# A nanobody against a DUF6894 family protein

How does a binder cover greasy side chains while satisfying the charges around them? That is the problem posed by this DUF6894 family protein from Methylobacterium, where hydrophobic residues on a helix and nearby strands lie among acids and a lysine. Every structure and binding outcome here is a computed estimate, not a measurement.

The target: MAQRFYVDLSDSENLIRDEEGVDADSLEEILEQAKIVIAEMLLSGKFDYSDGGWQLVIRSENGAVVATIPFVAET

The starting nanobody: QVQLQESGGGSVQAGGSLRLSCVASGSTGYILEMDWYRQAPGKQRELVAGITIPGRIEYGDFVKGRFTISRDNAKNTVYLQMDSLKPEDTAVYYCAAEVKRFYPSTEDYWGHGTQVTVSS

The predicted pose of the binder on its target:
């Protein structure tokens, strides 16, 4: 049974709120997809997300934050 | 879907200025980059300027400091200030956006274009 997740892109100064959402069968599935998206954005070479503390923030259907995935390895 | 709406085009004399705007609306996803391209009759489309979410800016070689791109993330709007316009700047100017989504992974969107005409 699919669930709707909302995946925001943010740093300390910016929030790009996801109002469309993504259907996934589980949190585990959306986490896997989020890692793929991060990898693609880092590989593009157009953005230096690692310097700004950028992250994806995953919200459940009711709007609660259920996970946060940084673009950089932890210190 | 993302819709891009250009405005601010028109006719000016050489040496004049114009300010273009492009507003993104709809289901925007992550708008990673917004760009201005131009295409004159009989020529290939060429990059004028681009700006990313972190604020990285790129200009086409022909700009030579005459144009300035800026972005208002809160309004999903990009601006192109064009100064010291020359007749060779005459073209249709297109707004473009590179949008990241989960399914499909990446999509490009284009506006309808706005005409800029510079008279000698």
């Amino acid at each position: 049974m699919a669930q709707r997740f909302y995946v925001d892109l943010s740093d300390s100064e910016n929030l790009i709120r996801d109002e469309e959402g993504v259907d996934a069968d589980s949190l585990e599935e959306i986490l896997e997809q989020a890692k793929i998206v991060i990898a693609e954005m880092l590989l593009s070479g157009k953005f230096d997300y690692s310097d700004g503390g950028w992250q994806l923030v995953i919200r459940s259907e009711n709007g609660a934050v259920v996970a946060t995935i940084p673009f950089v390895a932890e210190t | 879907q993302v819709q891009l709406q250009e405005s601010g085009g028109g006719s000016v004399q050489a040496g004049g200025s114009l300010r273009l705007s492009c507003v993104a609306s709809g289901s925007t996803g992550y708008i990673l980059e917004m760009d201005w391209y131009r295409q004159a009759p009989g020529k290939q489309r060429e990059l004028v300027a681009g700006i990313t979410i972190p604020g990285r800016i790129e200009y086409g070689d022909f700009v030579k400091g005459r144009f300035t791109i800026s972005r208002d993330n809160a309004k999903n709007t990009v601006y192109l200030q064009m100064d010291s316009l020359k007749p060779e700047d005459t073209a249709v100017y297109y707004c473009a956006a590179e949008v990241k989504r989960f399914y499909p992974s990446t999509e490009d969107y284009w506006g309808h274009g706005t005409q800029v005409t510079v008279s000698s």

Numbering runs sequentially along each chain, without an antibody scheme. Edited residues are the binder's, and the partners they touch are the target's. Each design modifies the incumbent, the best design so far.

## The rim of the site

In CDR1, S27 grazes the target's E20, and G29 has no steady partner. How does S27Y with G29Y compare with the start? Binding is likely impaired, and the starting design stays. No reliable pose emerges, so we can only suspect that the rings crowd this loop.

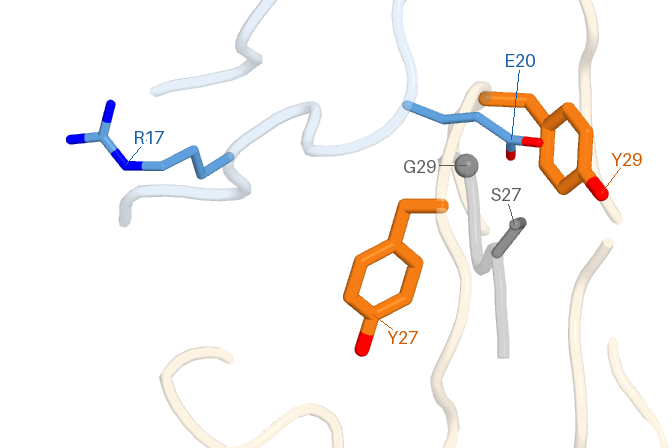
S27Y and G29Y near the target's R17 and E20, with old side chains gray, new ones orange and target residues blue. Dashes in these pictures mark polar contacts in a single prediction; the discussion ignores those that don't recur across predictions.

In CDR3, E98 forms a salt bridge with K46, while T106 makes no lasting contact. Does E98D with T106I hold on more tightly? The prediction says yes, making this the incumbent. D98 keeps the bridge and packs against K46, and I106 brushes S44. The binder's L32 and T52 also meet K46, so the shorter acid may let that lysine settle closer, though either edit could be responsible.

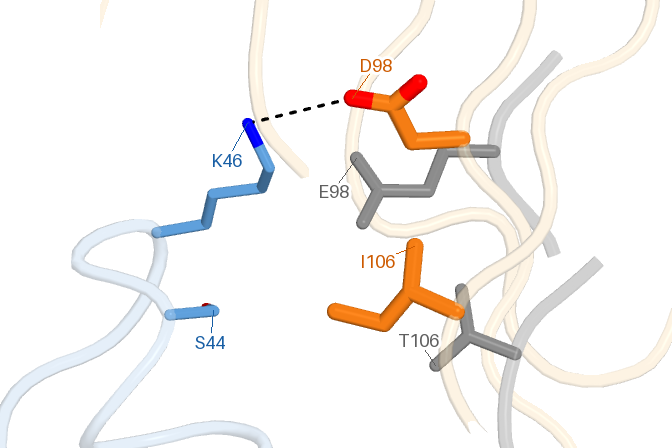
E98D and T106I beside the target's S44 and K46.

## The central patch

CDR1's Y30 hydrogen-bonds to the V7 backbone and lies against L9, M41 and L56. CDR2's P54 rests on F47 and D51. Would Y30T with P54T be a step backward? Yes, a long one by prediction. No convincing pose forms, plausibly because threonine cannot span the distance that tyrosine does.

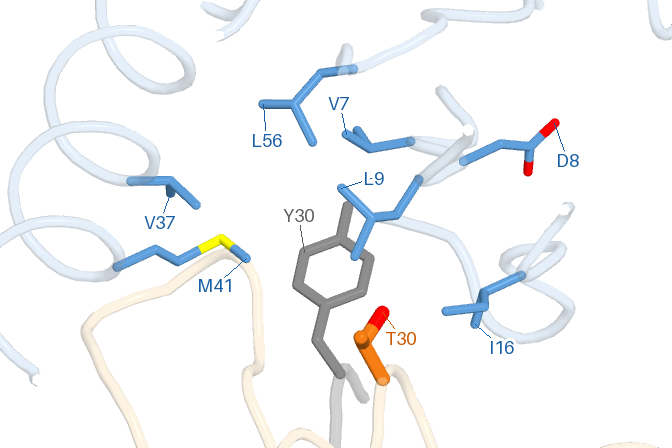
Y30T with the target's V7, L9, M41, L56 and neighbors.

CDR1's L32 touches M41 and K46. If we swap in L32F and P54A, changing the proline on F47 and D51, does the hold differ? It is predicted to weaken greatly. Without a trustworthy pose, crowding by phenylalanine and loss of proline's rigidity both remain guesses.

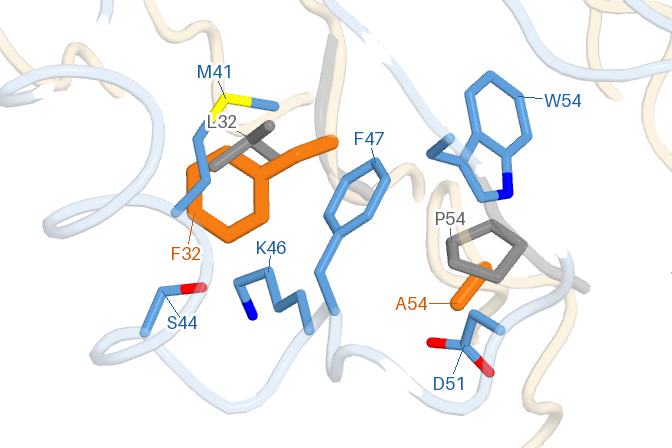
P54A and L32F laid onto the earlier design's pose, near the target's M41, K46, F47 and D51.

## CDR3 and the helix

Neither P104 nor S105 has a steady target contact. What should we expect from P104G with S105P? Binding is likely much improved, and both edits carry forward. G104 only skims E40, and P105 still has no partner. However, the binder's F102 gains a backbone hydrogen bond to Q33, and its Y103 gains a hydrogen bond to E29. Moving the proline may reshape the loop to seat these neighbors better.

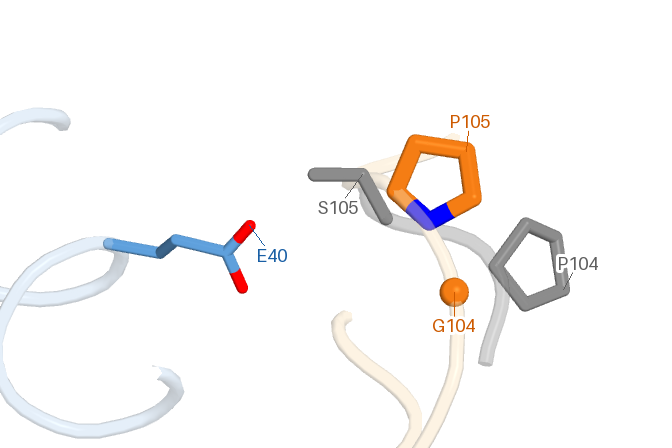
P104G and S105P near the target's E40.

K100 lies along V37 and M41 and pairs with E40. F102 fills a pocket lined by V7, V22, I30, Q33, A34 and V37. Does K100I with F102R grip harder? No, the modelled grip is far looser, with no dependable pose. Removing a salt bridge and putting charge into a greasy pocket could each be costly.

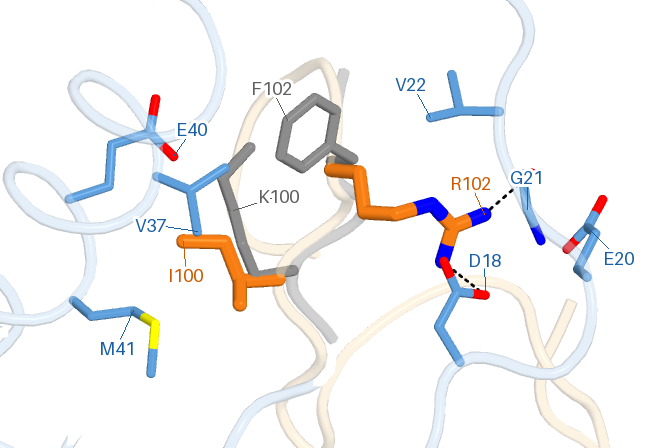
F102R and K100I near the target's E20, V22, V37, E40 and M41.

CDR2's I53 touches L9, F47 and W54, and F102 occupies its pocket. Would I53V with F102L set us back? Yes, predicted binding worsens. V53 touches I16 and W54 but not L9 or F47, while L102 loses I30, A34 and V37. Both smaller side chains seem to leave hydrophobic surface uncovered.

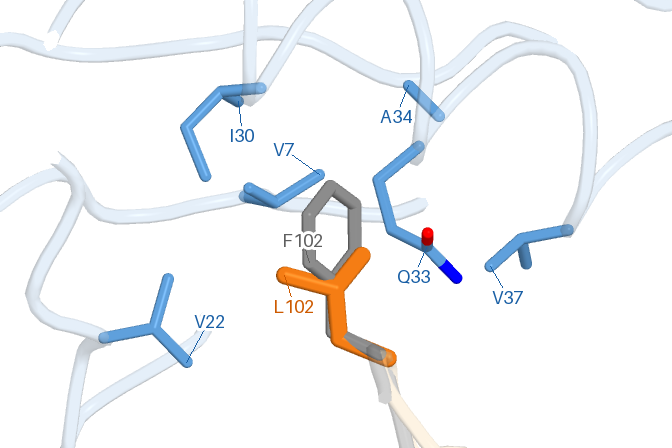
F102L among the target's V7, V22, I30, Q33, A34 and V37.

CDR2's E58 has no regular partner. If we combine E58K with F102M, changing the pocket residue again, is the hold any different? Yes, it is computed to be better, and this becomes the incumbent. M102 keeps all of phenylalanine's contacts, perhaps because its flexible chain follows the pocket. K58 makes no steady contact, but the binder's R56 now engages D48, S50 and D51. Replacing an acid with a base may suit that acidic loop, though we cannot divide the credit.

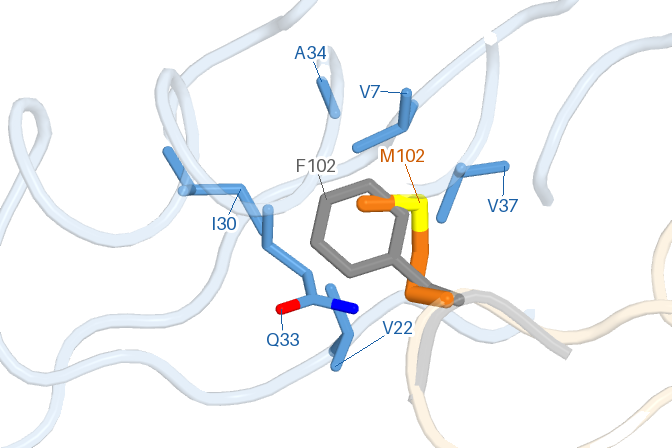
F102M among the target's V7, V22, I30, Q33, A34 and V37.

## Across the three loops

Y30 bonds to the V7 backbone amid L9, M41 and L56, while Y103 covers V22 and Q33 and bonds to E29. How does Y30S with Y103F fare? Binding is likely much impaired. S30 only grazes L9 and M41, and F103 keeps its packing but loses the hydrogen bond. Like threonine, serine appears too short for position 30.

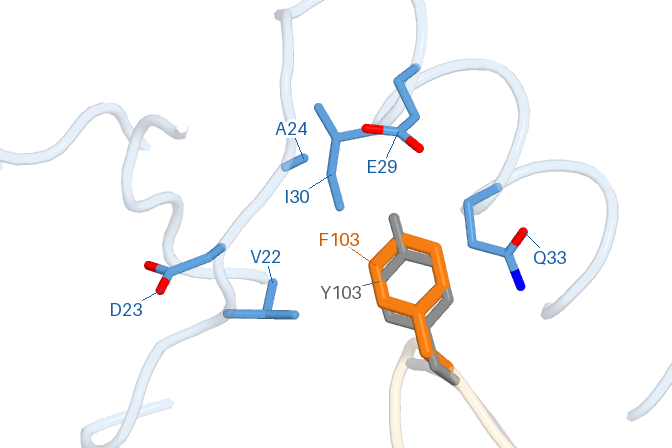
Y103F near the target's V22, E29, I30 and Q33.

I53 now nestles among L9, I16, F47 and W54, and R56 bonds with D48, S50 and D51. Does I53Y with R56V tighten the hold? No, it is expected to slacken sharply. Y53 trades L9 and F47 for N14, suggesting that the ring fits poorly. V56 merely brushes D48 and has no charge to offer the aspartates.

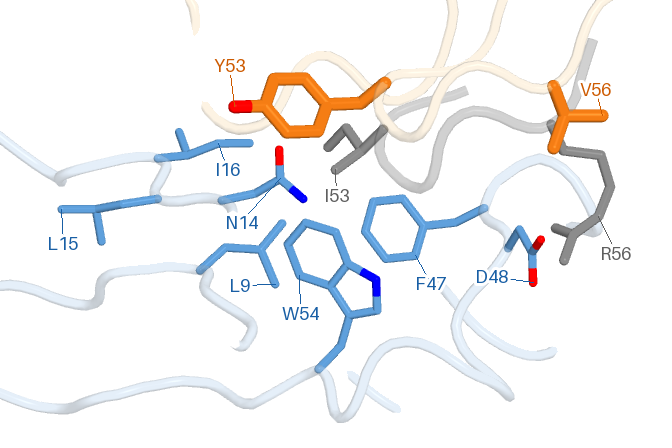
I53Y and R56V near the target's L9, N14, I16, F47, D48 and W54.

S27 now hydrogen-bonds to E20, and L32 sits against M41 and K46. Would S27Y with L32Y lose ground? Yes, a great deal in the prediction. Y27 loses E20, while Y32 gains a hydrogen bond to S44 but leaves K46. The binder's Y30 also slips off M41 and L56, so added bulk may displace CDR1.

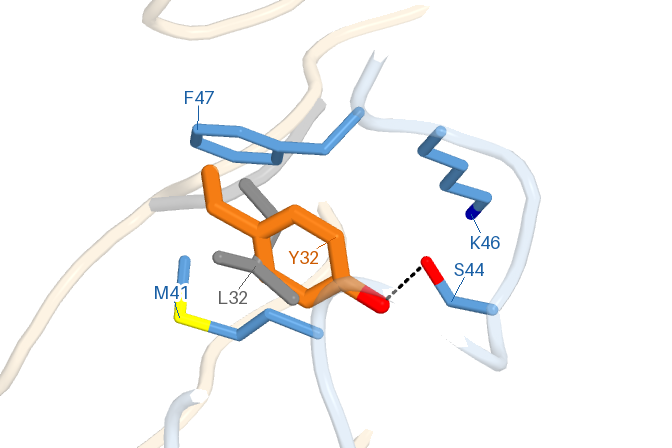
L32Y beside the target's M41, S44, K46 and F47.

M102 fills the pocket, and Y103 bonds to E29. If we swap in M102L and Y103F, does anything change? Yes, the modelled hold weakens. Leucine again misses I30, A34 and V37, and F103 picks up I30 but loses E29. This milder decline suggests that Y30S contributed to the earlier steep one.

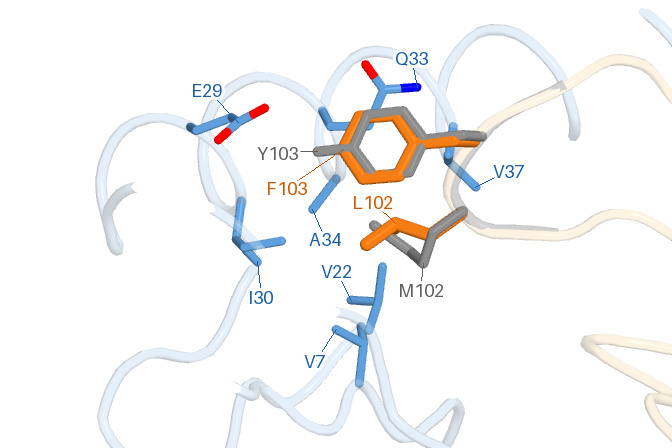
M102L and Y103F with the target's V7, V22, E29, I30, Q33, A34 and V37.

S27 bonds to E20, and CDR2's T52 lightly touches K46. What do S27N and T52K do to binding? It is likely far poorer. N27 touches E20 without the hydrogen bond. K52 bonds to the G45 backbone and packs on K46, but the binder's E33 stops packing there. Bringing like charges together may outweigh the new contacts.

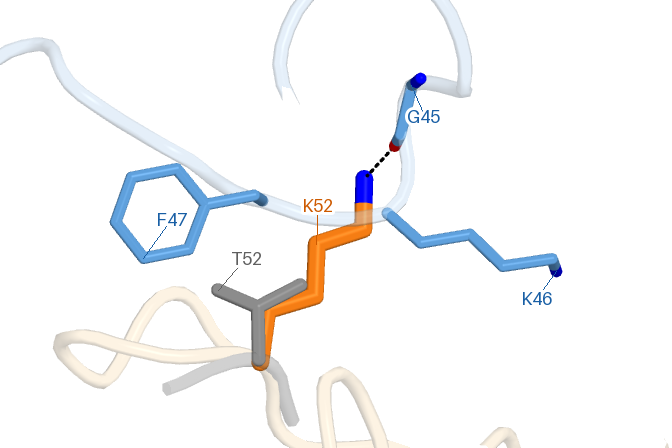
T52K beside the target's G45, K46 and F47.

P54 rests on F47 and D51, and K100 spans V37, E40 and M41. Does P54I with K100R bind more tightly? No, far less tightly by prediction. I54 touches K46, F47 and W54, and R100 keeps the salt bridge, though it no longer packs on E40. The binder's I53 loses W54 and its R56 loses S50, hinting that proline helps shape CDR2.

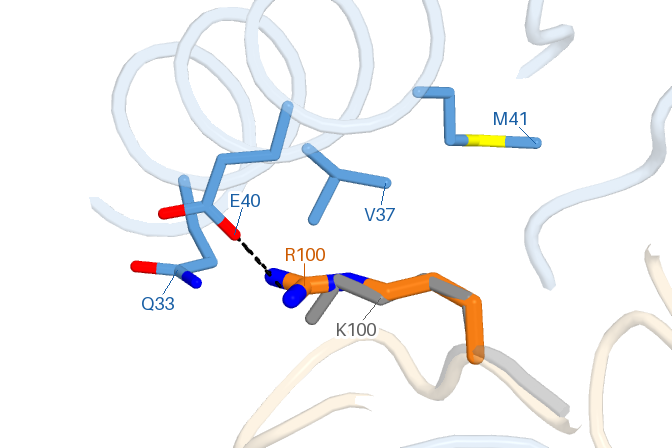
K100R near the target's Q33, V37, E40 and M41.

I53 covers L9, I16, F47 and W54, while M102 reaches across its pocket. Would I53Y with M102L be a retreat? Yes, a large predicted one. Y53 again abandons L9 and F47, and L102 keeps I30 this time but still misses A34 and V37. Neither shape seems to match its niche.

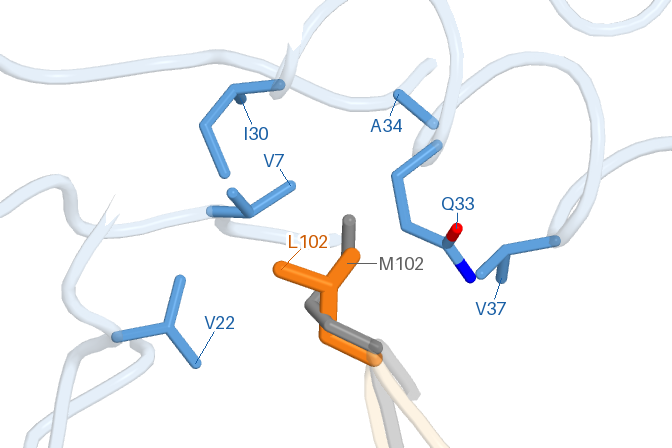
M102L among the target's V7, V22, I30, Q33, A34 and V37.

I106 just touches S44, downstream of M102 in the pocket. If we introduce M102P and I106E, does the grip change? Yes, it is computed to fall steeply. P102 keeps the backbone bond to Q33 but packs only on V7, and E106 grazes S44 and K46 without a salt bridge. The largely vacated pocket is a plausible cause.

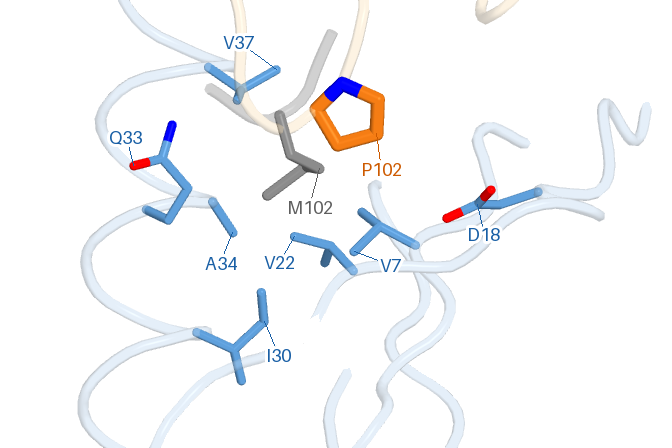
M102P near the target's V7, V22, I30, Q33, A34 and V37.

P54 contacts F47 and D51, beside R56 and its bonds to D48, S50 and D51. How does P54K with R56N compare? Binding is likely impaired. K54 takes over a salt bridge to D51 and packs on F47 and W54, but N56 has no steady partner. The relocated charge apparently replaces only part of what arginine and proline supplied.

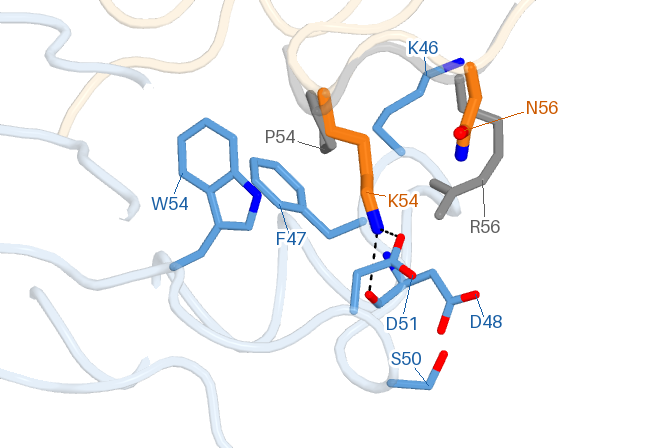
P54K and R56N near the target's F47, D48, S50, D51 and W54.

## What the target wants

The best design carries E58K, E98D, F102M, P104G, S105P and T106I. It has a confidently modelled interface and is predicted to bind far better than the start.

Its sequence: QVQLQESGGGSVQAGGSLRLSCVASGSTGYILEMDWYRQAPGKQRELVAGITIPGRIKYGDFVKGRFTISRDNAKNTVYLQMDSLKPEDTAVYYCAADVKRMYGPIEDYWGHGTQVTVSS

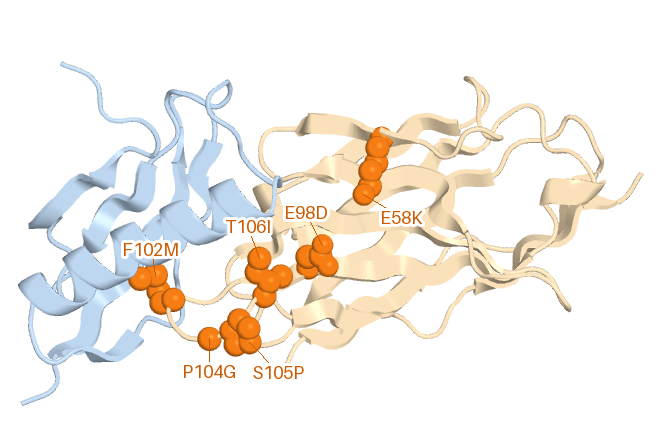
The final complex, with target pale blue, binder pale orange and side chains that differ from the start as orange spheres.

Since edits came in pairs, individual preferences are inferences. The predictions favor hydrophobic contacts from each loop: tyrosine at binder position 30 reaching the V7 backbone, leucine at 32 against M41, isoleucine at 53 covering L9 and F47, and methionine or phenylalanine at 102 reaching A34 and V37.

Around these, they favor matched polar partners: the binder's E33 and D98 for K46, K100 for E40, R56 for D48 and D51, S27 for E20, and Y103 for E29. Positions with little direct contact appear to matter too, with G104 and P105 favored together in CDR3 and K58 accommodated in CDR2.

They disfavor shortening Y30, replacing P54 or R56, aromatic rings at 27, 32 or 53, lysine at 52, and leucine, proline or arginine at 102.